Engineer: The target is a BolA family transcriptional regulator from Rickettsiales, possibly just one domain of it, and the binder is a 72-residue minibinder.

Target sequence: MHQVIKSNISSIIKDKLQKNLKVIFLDLKDDSHLHIGHNDQAKQGNTHFSLTVAAKEFENINLLSRHKMINAILKQELEIIHALRIKAYTGKEYLNKYDMQKACLQNEDI

Starting design: MITFKYDENKKTMTLDTGNFAYEAEADTERQGLELNGFLLMLAEEKNGKRARMVFEERKDGVLTKKYVLVPN

Predicted starting complex, target first:
């Protein structure tokens, strides 16, 4: 080596979601840097994540059921990470939320 | 101690066990409480049912509700 290529929890989470759901959109961000100074492990990454997932299986089921599916898929990974922020949408809901979120951010970029 | 928070402005519930934090969008406090019930069951499996829960609700950063739920 050459560079050592590590499997990380982020890749495992994405793989599990894609294998178990018909994913329309998937974004997983490592937010550990937002907690630097609070926890020394946060400086190394892989502790705090923000998940946005849109999946076909979320159509016509309530919010609780969507979270139950995600928690069942990621049971082992949730034992390892320190924080997970979850946004679980249908494809249509994601498009609506994305447009509204984009409008809010434009007010900050002057 | 397990803390449950709902922020009405952000439409966000947060559960914090001290070792793990779970945050989710919820349009209403009721939806947030439903998620809390499910997540509390999972936390009780990990903590052996000794978890103590604090509920907080905030509006515009101001604490509007706070109470403590204790397991049996």

How does it sit?

Analyst: The structures and binding effects here all come from computation, with nothing measured. The binder's third strand pairs with a target strand: Ala21 makes backbone hydrogen bonds with the target's His82 and Leu84, and Glu23 with Leu84 and Ile86. The binder's Glu23 also forms a salt bridge with Arg85, while its Glu25 lies against Lys87 and hydrogen-bonds to Tyr89.

Just before that strand, the binder's Phe20 rests on the target's Leu78, Ile81, His82 and Ala83. Its Tyr22 touches Ile86 and hydrogen-bonds to His67 and Asn71 on a target helix. The binder's first helix covers that same helix, with Leu35 against Leu63, Leu64 and His67, and Phe38 against Leu64, Lys68 and Asn71.

Engineer: What does Asn19Asp/Ala24Val do to the binder?

Analyst: The predicted effect is negative. Asn19, in a loop, only grazes the target's His82, and Ala24, on the pairing strand, brushes His67 and Ile86. The variant has no reliable placement on the target. Either the new charge or the branched side chain could be responsible, and the pair does not separate them.

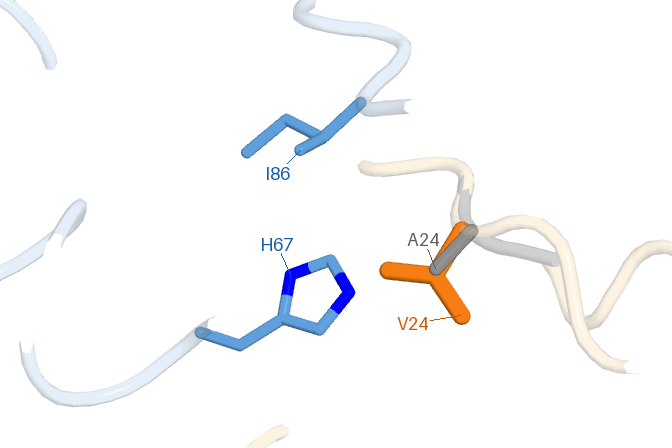
Ala24Val near the target's His67 and Ile86, with the old side chain in gray, the new one in orange and target residues in blue. Throughout, dashed lines are the polar contacts of just the one model drawn; the discussion ignores those that don't recur across predictions.

Engineer: And Ala24Gln by itself?

Analyst: That is predicted to be strongly deleterious. The light contact with the target's His67 and Ile86 gives way to an uncertain binding arrangement. A long polar side chain may be hard to accommodate where a methyl group sits beside the paired strands.

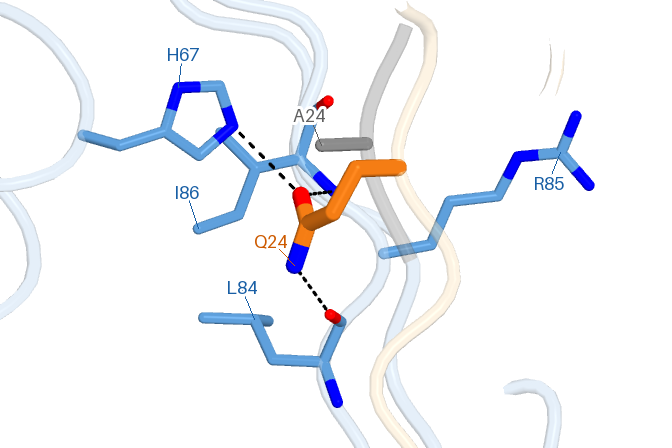
Ala24Gln with the target's His67, Leu84, Arg85 and Ile86.

Engineer: How about Lys59Glu, on the binder's fourth strand?

Analyst: It has a positive predicted effect, so this variant becomes the working design. Neither lysine nor glutamate keeps up any contact with the target. Elsewhere, the binder's Leu42 comes to rest against the target's Asn71. Reversing the charge might alter the binder's own electrostatics, but the contacts do not establish a cause.

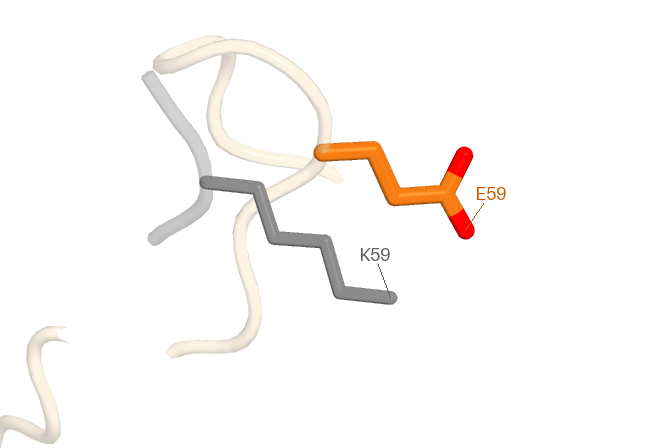
Lys59Glu, with the old binder laid onto the new pose and no target residue near enough to draw.

Engineer: With Glu59 in place, what about Glu25Trp/Leu39Glu?

Analyst: The predicted effect is sharply negative, and no dependable complex emerges. In the working design, Glu25 lies against the target's Lys87 and Tyr89, hydrogen-bonds to Tyr89 and the Ile86 backbone, and forms a salt bridge with Lys97. Tryptophan cannot supply that charge. Leu39, on the first helix, only skims the target's Asn71, but a glutamate there could disturb the binder's own packing. Either replacement might account for the loss.

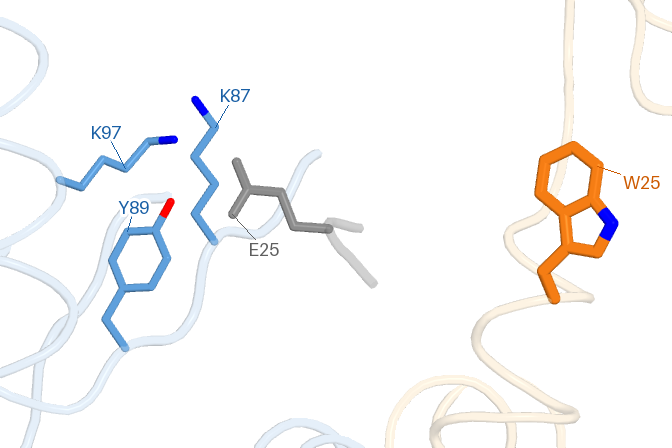
Glu25Trp, with the variant laid onto the earlier design's pose beside the target's Lys87, Tyr89 and Lys97.

Engineer: What happens with Glu25Met/Phe38Tyr?

Analyst: This pair is predicted to be highly deleterious, leaving the binder's position unresolved. Methionine is flexible but lacks the carboxylate that suits the target's Lys97 and Tyr89. Tyrosine adds a hydroxyl to the ring lying against Leu64, Lys68 and Asn71, where it might lack room or a partner. The blame cannot be divided between them.

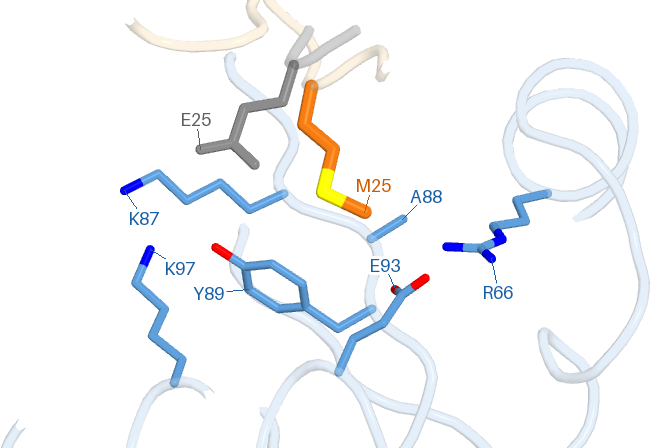
Glu25Met amid target residues including Lys87, Tyr89 and Lys97.

Engineer: And Leu42Val, on the first helix?

Analyst: A large negative effect is predicted. Leu42 touches the target's Asn71, whereas the valine variant finds no trustworthy fit. Valine is shorter and less comfortable in a helix, so it may weaken both that contact and the helix presenting it.

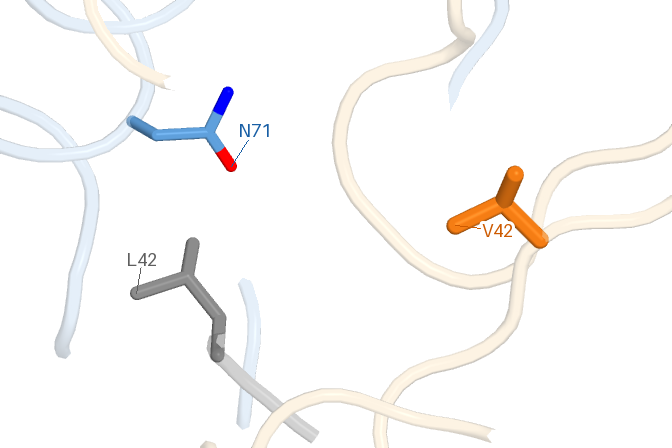
Leu42Val, with the variant superimposed on the earlier design's pose next to the target's Asn71.

Engineer: How does Ala26Lys/Phe38Tyr fare?

Analyst: It is predicted to be severely deleterious. Ala26, in the loop after the pairing strand, makes glancing contact with the target's Leu63, and Phe38 covers Leu64, Lys68 and Asn71. After the replacements, the docking is too uncertain to interpret. Tyr38 appears in two poor variants, which casts suspicion on it, but a long, charged lysine near Leu63 could also be at fault.

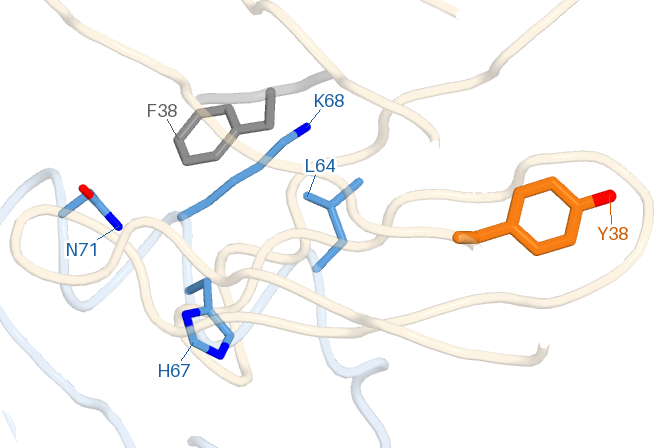
Phe38Tyr, with the variant laid onto the earlier design's pose by the target's Leu64, His67, Lys68 and Asn71.

Engineer: What about Ala43Ser, also on the first helix?

Analyst: Its predicted effect is strongly negative. Ala43 has no lasting contact with the target, yet with serine the complex cannot be placed with confidence. The contacts offer no explanation. Serine is more polar and favors helices less, so an effect on the binder's fold is possible.

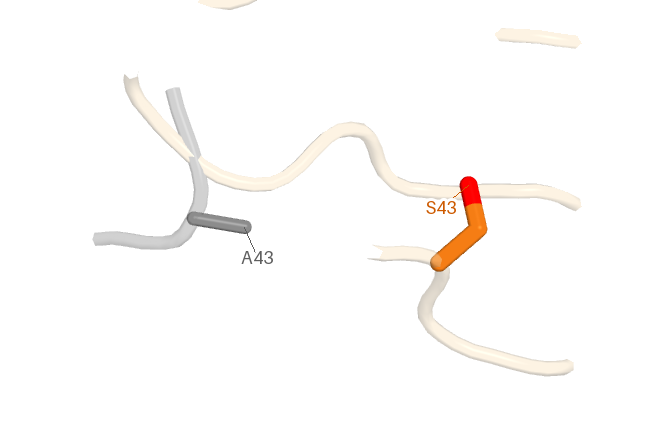
Ala43Ser, with the variant overlaid on the earlier design's pose and no target residue close enough to show.

Engineer: And Ala24Val/Met53Lys?

Analyst: Together they are predicted to be strongly beneficial, and both join Glu59 in the working design. Val24 presses against the target's His67, which alanine only brushes. Position 53, on the fourth strand, has no persistent target contact as methionine or lysine. The binder's Tyr22 gains packing against Asn71, while its Glu25 loses packing against Tyr89 and the backbone hydrogen bond with Ile86. With such mixed changes, this variant alone cannot show which replacement helps.

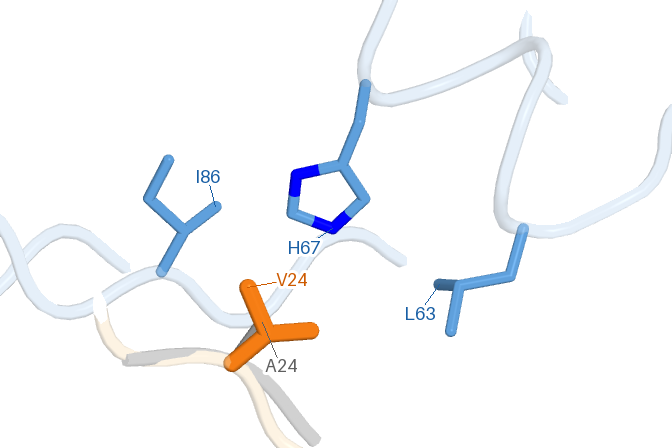
Ala24Val with the target's Leu63, His67 and Ile86.

Engineer: From there, what does Tyr22Lys do?

Analyst: The predicted effect is heavily negative. Tyr22 lies against the target's His67, Asn71 and Ile86 and hydrogen-bonds to the first two. Lysine keeps a hydrogen bond to Asn71 and touches Ile86, but loses His67 entirely. The binder's Glu25 recovers its backbone bond with Ile86, which does not compensate. The site seems to want a broad ring with a polar tip, spanning the target's helix and strand.

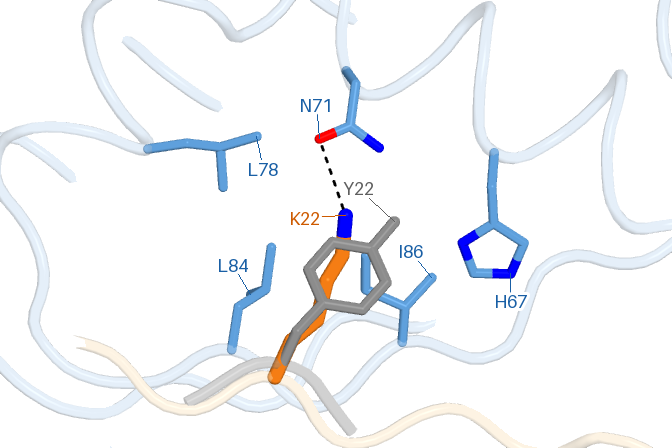
Tyr22Lys among the target's His67, Asn71, Leu78, Leu84 and Ile86.

Engineer: How about Asp27Asn, in the loop after the pairing strand?

Analyst: It is predicted to be neutral, and the working design keeps Asp27. Neither side chain engages the target consistently, which probably explains why removing this charge matters so little.

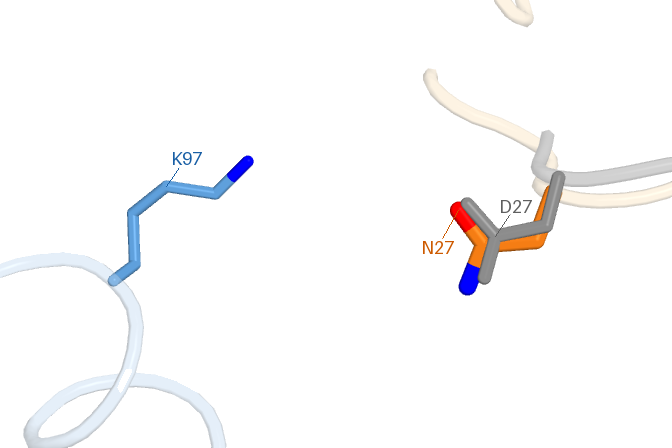
Asp27Asn with the target's Lys97.

Engineer: And Leu35Phe?

Analyst: The prediction is a large negative effect. Phenylalanine touches the same target residues as leucine: Leu63, Leu64 and His67. The binder's Asn19 gains a backbone hydrogen bond to His82, but its Tyr22 no longer lies against His67. The larger, rigid ring may shift the fit around that histidine at the tyrosine's expense.

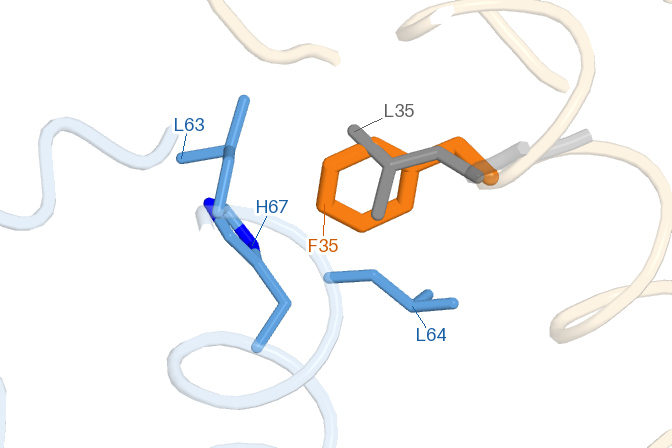
Leu35Phe against the target's Leu63, Leu64 and His67.

Engineer: What about its neighbor, with Glu34Tyr?

Analyst: The predicted effect is negligible, so Glu34 stays. Both glutamate and tyrosine make only faint contact with the target's Leu64. This helix position appears to lie at the rim, where an aromatic ring finds little to cover.

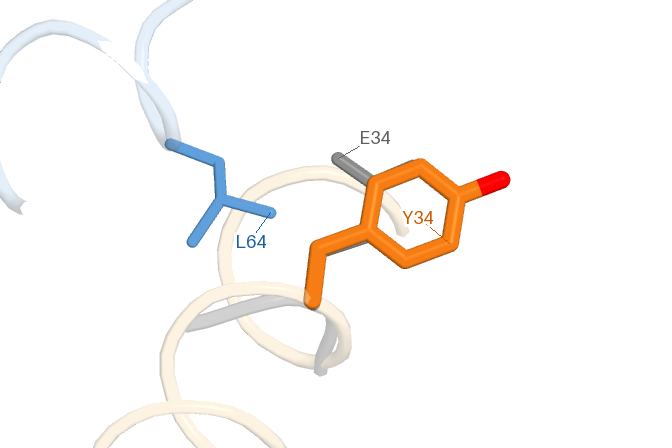
Glu34Tyr beside the target's Leu64.

Engineer: How does Phe20Val/Leu42Phe come out?

Analyst: That combination is predicted to be deleterious. Phe20 reaches the target's Leu78, Ile81, His82 and Ala83, while valine retains only His82. Phe42 makes fuller contact with Asn71 than Leu42, which just grazes it in this working design. The binder's Tyr22 also loses its hydrogen bond to His67 and its packing against His67 and Asn71. Uncovering the hydrophobic patch and crowding the tyrosine are both plausible costs, but neither is isolated.

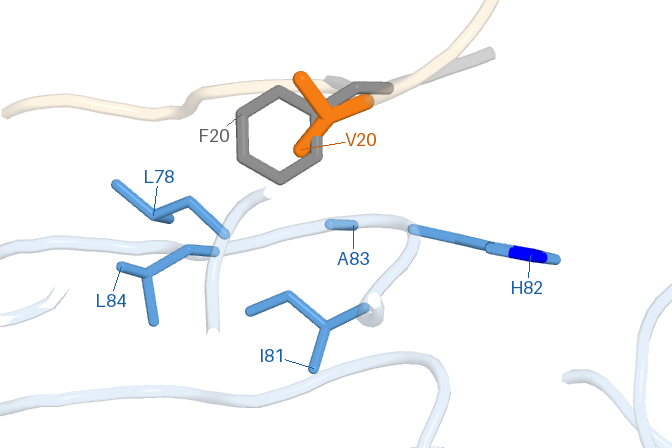
Phe20Val with the target's Leu78, Ile81, His82, Ala83 and Leu84.

Engineer: And Leu35Asn?

Analyst: Its predicted effect is negative. Asparagine still touches the target's Leu64 and makes a hydrogen bond to His67, but gives up leucine's packing against Leu63 and His67. The binder's Tyr22 loses both its bond and its packing with His67, although Glu25 regains the Ile86 backbone bond. Taken with the phenylalanine variant, this suggests that position 35 needs a medium-sized hydrophobic side chain that leaves Tyr22 undisturbed.

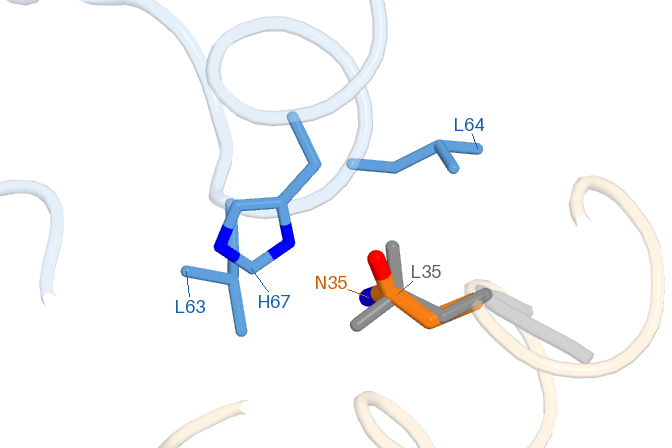
Leu35Asn facing the target's Leu63, Leu64 and His67.

Engineer: What does Val24Ala do?

Analyst: It is predicted to be beneficial and is carried into the working design. Alanine trades valine's firmer contact with the target's His67 for a light touch on His67 and Ile86, and the binder's Glu25 regains its backbone hydrogen bond with Ile86. A small side chain may let the strands pair more fully, consistent with the glutamine result. This also points to Met53Lys as the source of the earlier pair's gain, since that gain survives without valine, though the contacts do not say why lysine helps.

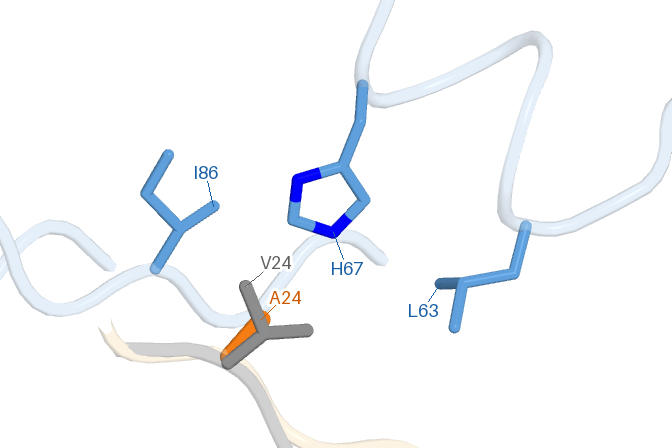
Val24Ala with the target's Leu63, His67 and Ile86.

Engineer: Which design is best overall?

Analyst: The one carrying Met53Lys/Lys59Glu, with alanine restored at position 24. Its predicted effect relative to the start is strongly positive, and its interface is modelled with confidence, even though neither replacement makes steady contact with the target.

Final design: MITFKYDENKKTMTLDTGNFAYEAEADTERQGLELNGFLLMLAEEKNGKRARKVFEEREDGVLTKKYVLVPN

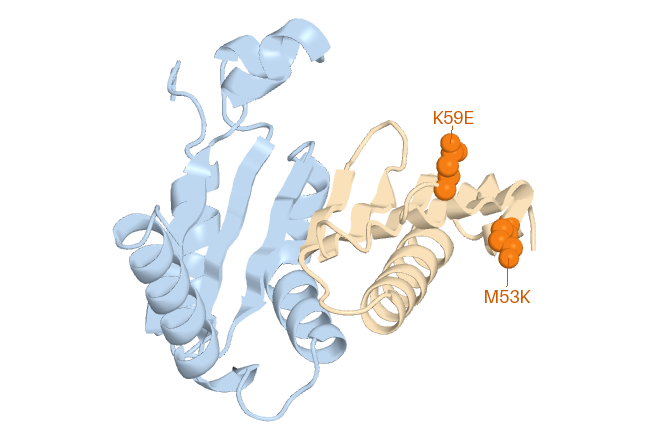
The whole final complex, with the target in pale blue, the binder in pale orange and the side chains that differ from the start as orange spheres.

Engineer: So what does this target want from a binder?

Analyst: The predictions favor a strand that pairs, through binder positions 21, 23 and 25, with the target's backbone at His82, Leu84 and Ile86. Glutamates at 23 and 25 complement the target's Arg85, Tyr89 and Lys97, and a small alanine suits position 24. The favored design has a large hydrophobic ring at 20 over the target's Leu78 and Ile81, and tyrosine at 22 bonded to His67 and Asn71. From the binder's helix, Gln31, Leu35 and Phe38 cover the target's helical face around Leu63 and Leu64. Away from the interface, the predictions prefer Lys53 and Glu59, while positions 27 and 34 tolerate the replacements tried.

They argue against valine or glutamine at 24, lysine at 22, an aromatic or polar side chain at 35, valine at 42 and serine at 43. Shrinking Phe20, removing the charge of Glu25 and adding a hydroxyl to Phe38 also look risky, though each appears only alongside another replacement. Above all, the predictions favor preserving the strand pairing and the fit of the binder's Tyr22 and Leu35 around the target's His67.